Our target is the DUF6036 domain-containing protein from Bacteria, and a 73-residue minibinder is modelled against it.

Target sequence: MLSKDYRDILSDLSNSGAEYLLVGAYALASHGLVRATADIDLWVNPTAANAERVAEALAAFGAPADKFSAATFTELDQVLQIGVAPLRIDILTSVSGLQFGAAWARKVIVDLDGLSVPVLCLDDLATNKRATGRPQDIVDLRWLDDSKS

Starting binder: SNIILPLGAGGEWYMITREEMRELFEKYLDDPRNPTEEERRRLADAIMERMGIDLEDPEGRKLVYALIRDFYQ

Structure prediction before any mutation:
Amino acid sequence: MLSKDYRDILSDLSNSGAEYLLVGAYALASHGLVRATADIDLWVNPTAANAERVAEALAAFGAPADKFSAATFTELDQVLQIGVAPLRIDILTSVSGLQFGAAWARKVIVDLDGLSVPVLCLDDLATNKRATGRPQDIVDLRWLDDSKS
Amino acid sequence: SNIILPLGAGGEWYMITREEMRELFEKYLDDPRNPTEEERRRLADAIMERMGIDLEDPEGRKLVYALIRDFYQ
């Protein structure tokens, strides 16, 4: 079950027409591989047009316009963190090992609490985990490998 | 890269950069994985001051302690 804040940001992004992909631990959970709730990680397409839609979504969410602009979301390797655990939202412009256009073409649409959410596919999740290589990523790769058998 | 935090029902938002967080951690902590209680308190005061949060605000202090715990996760 999604928290109110997580439902709101997903809905606001969809309503603005923003292109985004659910990634990270919540993406694994949406595929049924991990049960623990975690920070929600949202990878946005870093084009100028999409950045405007992302900024509109954040304004609708209630985030103050003077803390960011559309330009914030056109730069690669940026993270906007909203809040802290256990209700932390990260808006990312890059994901290690992947390019947005290609990942977008391979996306999976998952129903999360009645919302149709575009999610990074399992193969791309594995690619991302291999590229980052952190201890938790190695653990996640074992889950991903097991799911393919 | 920015961290923004909502505080209270009044809709106030506070911001600090990750770079600023790293600088404050380096200044106030000998070992970021095992800080002393006094180090955490002084770090929290410094973060609250940097973000413009009233040092007497108990909800703000609670939020900043959560930010400190979360930063290396």

Every structure here, and every gain, loss or tie, is a computed estimate; nothing has been measured at the bench.

## Mutant 1: I3->E/L5->E/W13->M/R18->I

The first mutant changes two residues in the binder's first strand, one in its second strand and one in its first helix. It underperforms the starting design in silico by a wide margin, and the model no longer settles on a dependable arrangement of the two proteins. In the starting design, binder I3 lies against target Q81 and L5 against G83. W13 covers target G62, A63, P64 and I82, and its side chain hydrogen-bonds to the backbone of G62. R18 hydrogen-bonds to Q81 but sits near R88, a like charge. One likely reason for the drop is that methionine has neither tryptophan's broad ring nor its hydrogen-bonding group. With four substitutions together, the blame can't be assigned.

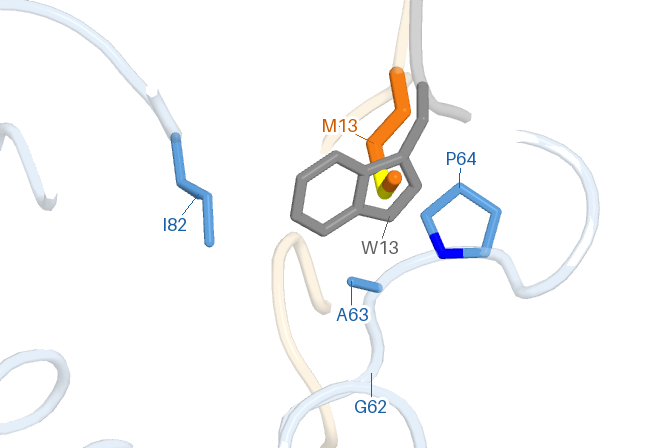
W13->M laid onto the earlier pose, with the old side chain in gray, the new one in orange and target residues G62, A63, P64 and I82 in blue. The close-ups each come from a single predicted structure, whose polar contacts are dashed; the description keeps to bonds found in a majority of the models.

## Mutant 2: S1->R/I3->T

We return to the starting design and change two residues near the binder's N-terminus. The modelled interface deteriorates badly, again without a trustworthy pose. Before the change, the side chain of binder S1 hydrogen-bonds to the backbone of target V79, while I3 rests on Q81. Arginine is much longer than serine and carries a charge; threonine is smaller and more polar than isoleucine. Perhaps the new pair simply fills this edge less well, but the model can't separate the two effects.

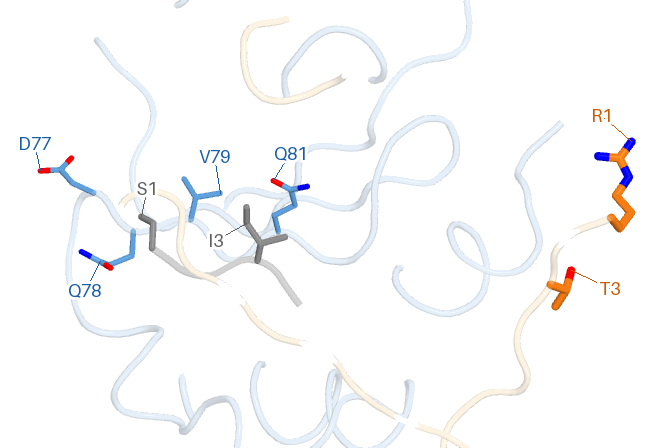
S1->R/I3->T laid onto the earlier pose, beside target D77, Q78, V79 and Q81.

## Mutant 3: I4->V/L67->I

Now two gentle swaps, one in the first strand and one in the third helix, each trading one aliphatic side chain for another. The pair is predicted to be strongly deleterious, and the confident pose is lost. Binder I4 packs against target L80 and I82 while its backbone pairs with Q81 and G83; L67 packs against V84. Valine is slightly smaller than isoleucine, so it may cover L80 and I82 less fully. That is a modest change for so large a drop, and the contacts don't really explain it.

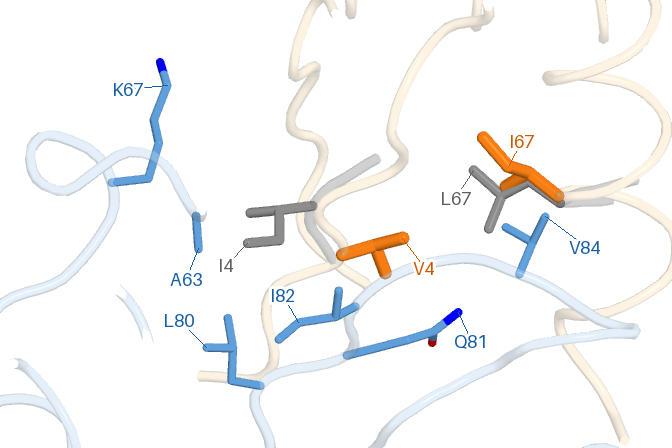
I4->V/L67->I, with target A63, K67, L80, Q81, I82 and V84.

## Mutant 4: I4->R/L5->M

Position 4 changes again, this time along with its neighbor. In silico this mutant falls far below the best design so far, which is still the starting one, and no reliable complex emerges. The isoleucine being replaced sits on two greasy target residues, L80 and I82, and L5 sits on G83. A plausible reason is that arginine brings a positive charge to a place where the target offers mainly hydrophobic surface. Methionine at position 5 is a milder change, though its share in the result is unknown.

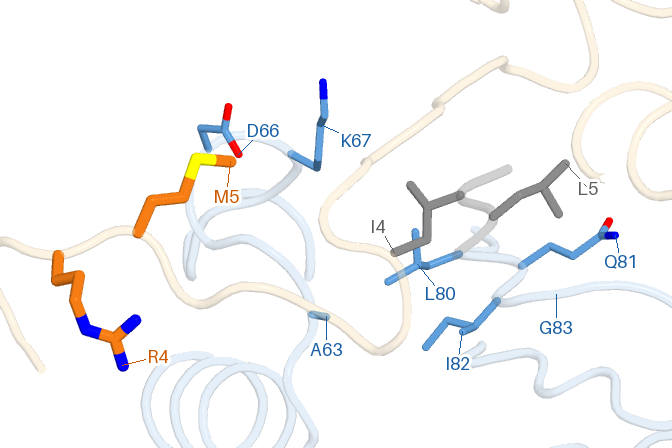
I4->R/L5->M laid onto the earlier pose, near target D66, K67, L80, I82 and G83.

## Mutant 5: I3->V/L63->M

Here a strand residue and a third-helix residue change together. The modelled interaction gets weaker, clearly but less drastically than before, and this time there is a pose to inspect. The binder's V3 now pairs by backbone with target V79 and Q81 and touches L80, whereas I3 had packed on Q81. Its neighbor N2 gives up backbone pairing with V79 and reaches that residue's backbone with its side chain instead. M63 packs on V84, which L63 had only grazed. So contacts are gained, yet the prediction drops. Perhaps the strand pairs less favorably in its new arrangement; the contact list alone doesn't settle it.

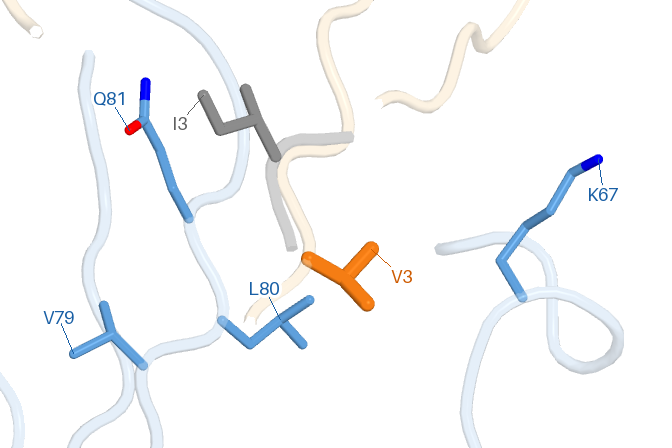
I3->V, with target K67, V79, L80 and Q81.

## Mutant 6: N2->I/R18->F

This mutant places hydrophobic side chains at position 2 in the first strand and position 18 in the first helix. It outperforms the starting design in silico and becomes the best design so far. Binder I2 keeps the backbone pairing with target V79 and Q81 and adds packing on L80, which N2 lacked. F18 gives up arginine's hydrogen bond to Q81 and packs on V79 instead; it also removes the positive charge that sat near target R88. Elsewhere, binder A66 now packs on V84, and D70 is no longer close to the like-charged D39. The likely reason is a better match to a hydrophobic patch, though the two substitutions arrive together and share the credit.

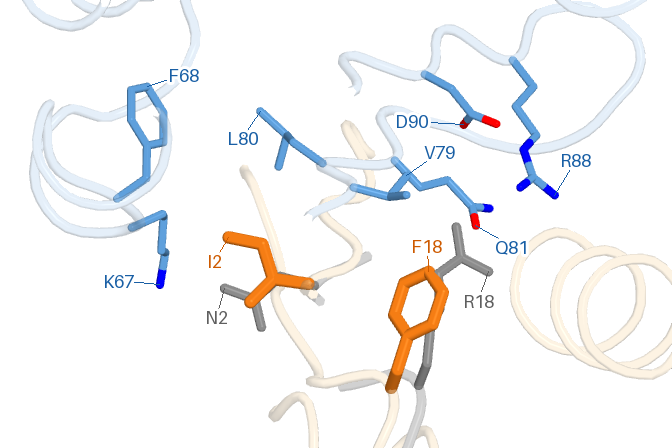
N2->I/R18->F, with target F68, V79, L80, Q81 and R88.

## Mutant 7: I3->P/L5->E

Both substitutions fall in the first strand, and I2 and F18 are now carried along. The modelled interface deteriorates severely, with no pose worth trusting. Binder I3 had packed on target Q81 and L5 on G83, between neighbors whose backbones pair with the target strand. Proline lacks the backbone hydrogen that strand pairing normally uses, so it may disturb this segment. Glutamate also swaps a greasy side chain for a charged one, and the two effects remain tangled.

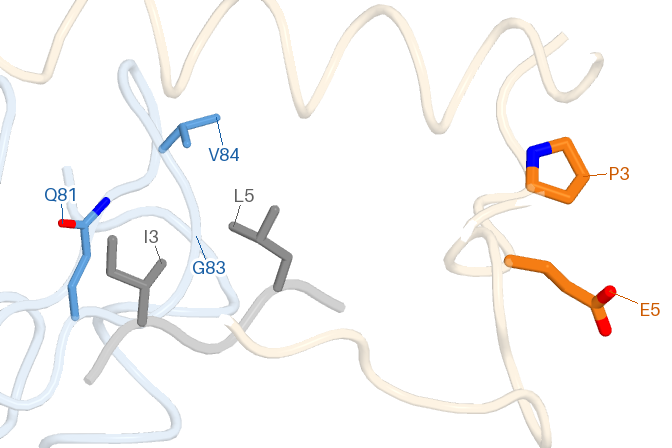
I3->P/L5->E laid onto the earlier pose, near target Q81, G83 and V84.

## Mutant 8: F71->W/Y72->A

We move to the end of the third helix, where two neighboring aromatics change. The pair is predicted to be beneficial, and it replaces the best design so far. Neither original residue holds a steady contact with the target. W71 now makes a side-chain hydrogen bond to target Q81, while A72 still touches nothing there. Binder S1 also gains packing on V79, and A66 loses its packing on V84. A reasonable inference is that tryptophan helps because its side chain can hydrogen-bond, which phenylalanine's cannot. Whether Y72->A contributes is unclear.

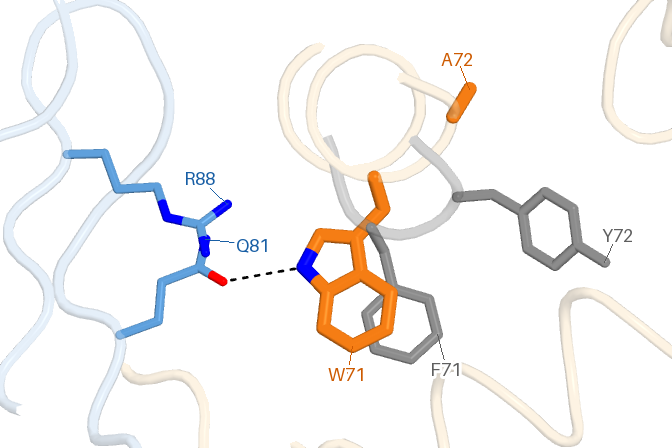
F71->W/Y72->A, with target Q81 and R88.

## Mutant 9: F18->K/L67->Y

With W71 and A72 in place, one residue in each of two helices changes. This mutant is predicted to be heavily deleterious, and the complex loses its defined pose. In the best design so far, binder F18 packs on target V79 and Q81, and L67 packs on V84. Lysine would restore a positive charge at position 18, where the original arginine sat close to target R88, so repulsion is one possible cause. Tyrosine at 67 is bulkier and more polar than leucine, and may matter just as much.

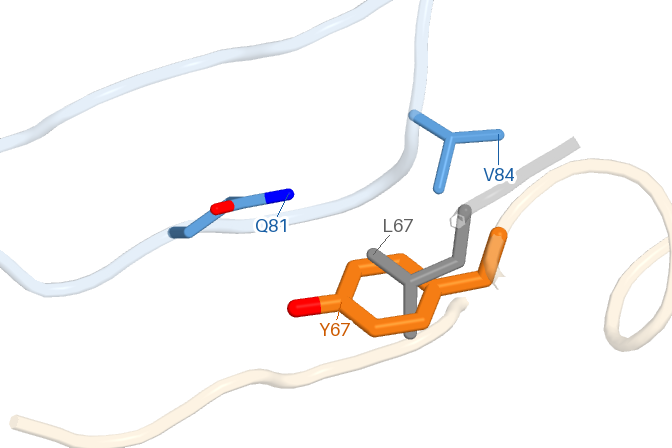
L67->Y, with target Q81 and V84.

## Mutant 10: I4->A/L5->H/F18->R/L63->Q

Four positions change at once, and R18 brings back the starting residue. In silico the mutant trails the best design so far by a long way, without a credible pose. It replaces I4, which packs on target L80 and I82; L5, which lies on G83; F18, which packs on V79 and Q81; and L63, which just grazes V84. All four new side chains are smaller or more polar than the old ones, so a loss of hydrophobic cover is the simplest reading. Which one costs most can't be told.

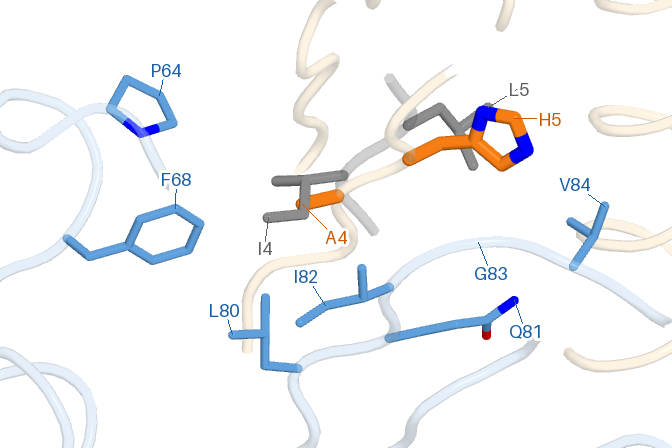
I4->A/L5->H, with target P64, F68, L80, Q81, I82 and V84.

## Mutant 11: S1->D/I4->L/F18->V/L67->K

Another four-way mutant, spread over the N-terminus, the first strand and two helices. The modelled interaction gets much weaker, and the pose becomes unreliable. Binder S1 had hydrogen-bonded through its backbone to target Q78 and through its side chain to the backbone of V79. I4 had packed on L80 and I82, F18 on V79 and Q81, and L67 on V84. Lysine at 67 sets a charge against the aliphatic V84, a plausible problem. I4->L is a subtle change by comparison, but it isn't cleared by this test.

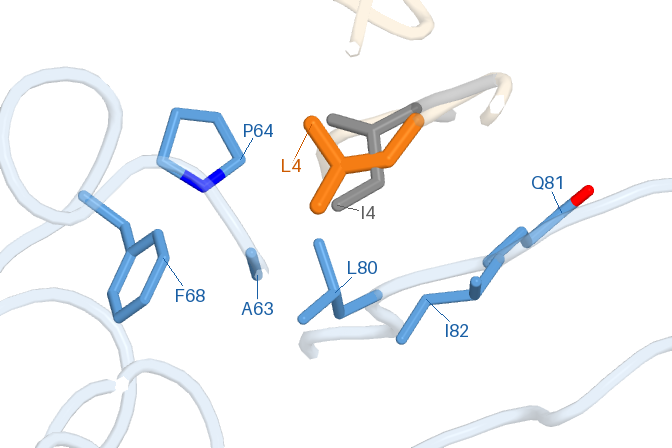
I4->L, with target P64, F68, L80, Q81 and I82.

## Mutant 12: I2->V/F18->V/A66->W/D70->K

This mutant trims two hydrophobic residues, enlarges A66 and reverses the charge at D70. The predicted interface collapses relative to the best design so far, and no firm pose remains. Binder D70 forms a salt bridge with target R88, so lysine there would replace attraction with repulsion, probably a serious cost. I2 had packed on L80 and F18 on V79 and Q81, and valine offers less surface in both places. A66 had only brushed V84. The result belongs to the whole set.

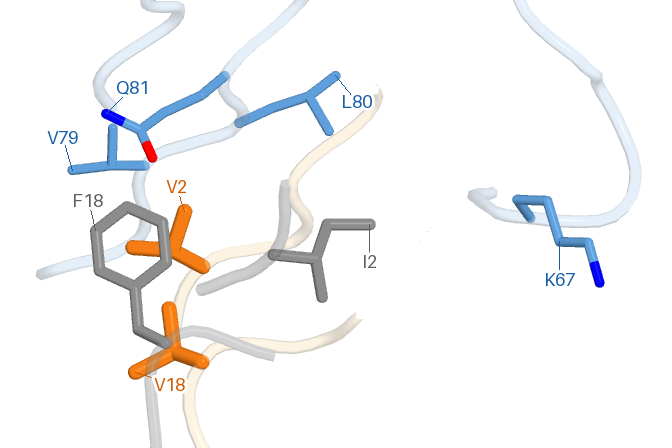
I2->V/F18->V, with target K67, V79, L80 and Q81.

## Mutant 13: I2->Y/I4->T

Two isoleucines in the first strand give way to side chains with hydroxyl groups. The mutant underperforms the best design so far, plainly though not disastrously, and the pose holds. Binder Y2 packs on target F68, T72 and L80 and keeps its backbone pairing. T4 also keeps its pairing, touches F68 and adds a side-chain hydrogen bond to the backbone of Q81, but it loses I4's packing on L80 and I82. W13 shifts toward F61 and F68 and drops its hydrogen bond to G62; F18 leaves Q81, and D70 loses a hydrogen bond to the backbone of A85. The smaller, more polar threonine may be a poorer cover for the greasy strand, despite the new contacts.

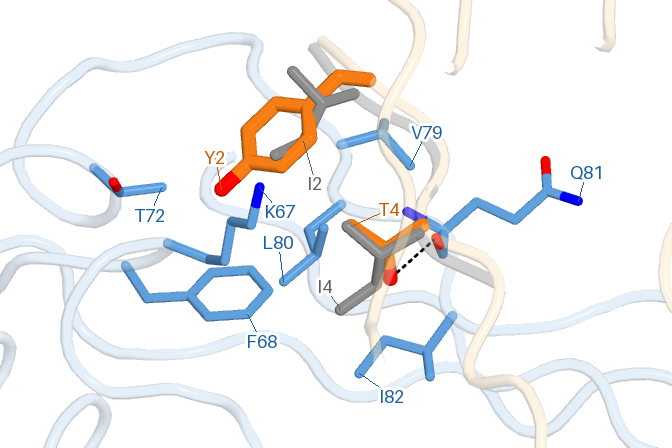
I2->Y/I4->T, with target F68, T72, L80, Q81 and I82.

## Mutant 14: P6->K/G8->P/G10->T/K27->E

Four substitutions again, in the first strand, the loop after it and the first helix. The modelled interface improves, and this mutant becomes the best design so far. None of the four residues holds a steady contact with the target, before or after. The one listed gain is that binder A66 packs on target V84 once more. The contacts don't explain the improvement; an effect on the binder's own fold is possible but not shown.

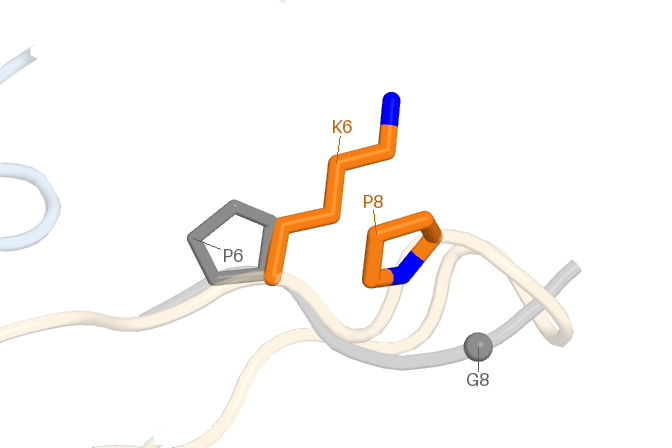
P6->K/G8->P, with no target residue close enough to be drawn.

## Mutant 15: S1->D/I4->Y

The N-terminus and position 4 change on the updated background. The pair is predicted to be markedly deleterious, even though the pose can be read. Binder D1 keeps both hydrogen bonds, to target Q78 and V79, but loses the packing on V79. Y4 keeps its backbone pairing, packs on K67, F68 and L80, and hydrogen-bonds to the backbone of K67, yet it leaves I82. W13 gains F61, while F18 and W71 both lose their contacts with Q81. Tyrosine's extra bulk may be pushing neighbors out of place.

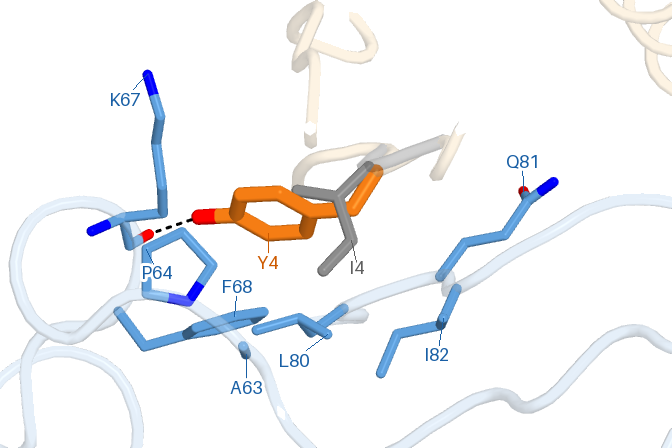
I4->Y, with target K67, F68, L80, Q81 and I82.

## Mutant 16: F18->M/L67->I

Both helix positions receive another hydrophobic side chain. In silico the mutant does far worse than the best design so far. Binder M18 still packs on target V79 but lets go of Q81, and I67 still packs on V84. The losses spread: S1 no longer packs on V79, D70 loses its salt bridge with R88, and W71 loses its hydrogen bond to Q81. Methionine lacks phenylalanine's flat aromatic ring, which may be what position 18 needs, though L67->I could share the blame.

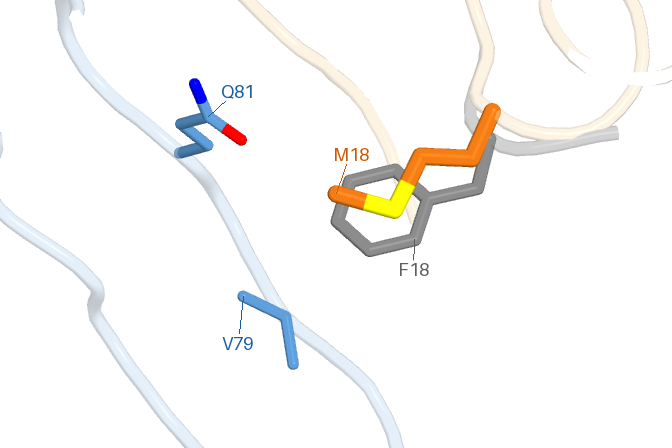
F18->M, with target V79 and Q81.

## What this target wants

The overall best is mutant 14, which also carries I2, F18, W71 and A72 from the earlier gains. It is predicted to be far better than the starting design.

Final binder: SIIILKLPATGEWYMITFEEMRELFEEYLDDPRNPTEEERRRLADAIMERMGIDLEDPEGRKLVYALIRDWAQ

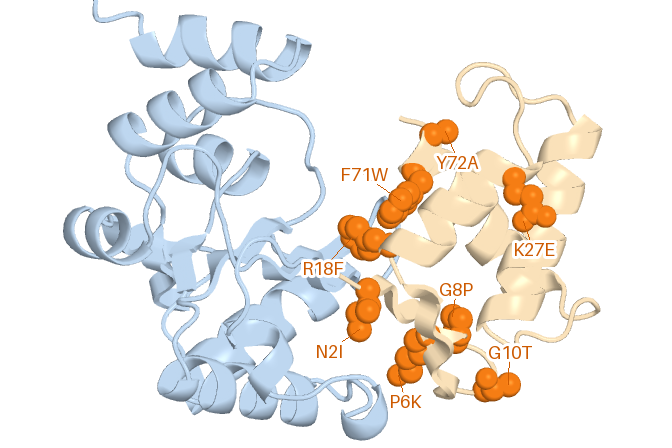
The whole final complex, with the target in pale blue, the binder in pale orange and the side chains that differ from the start as orange spheres.

The predictions favor a binder whose first strand pairs with target residues V79 to G83 and covers them with aliphatic side chains. Isoleucine is the best choice seen at positions 2, 3 and 4, and leucine at 5; every replacement tried at 3, 4 and 5 belongs to a losing mutant. At position 18, phenylalanine on V79 and Q81 is favored over arginine, lysine, isoleucine, valine and methionine. L67 suits V84, W13 suits the G62 to P64 loop, and W71 adds a polar link to Q81. S1 is best left small and uncharged, and D70 is best kept acidic to face R88.

What to avoid is charge or proline in the pairing strand, and positive charge near R88. Contact counting is also a poor guide, since mutants 5, 13 and 15 gain contacts and still lose. Every mutant here combines substitutions, so these are preferences for whole sets, and each position still deserves a test of its own.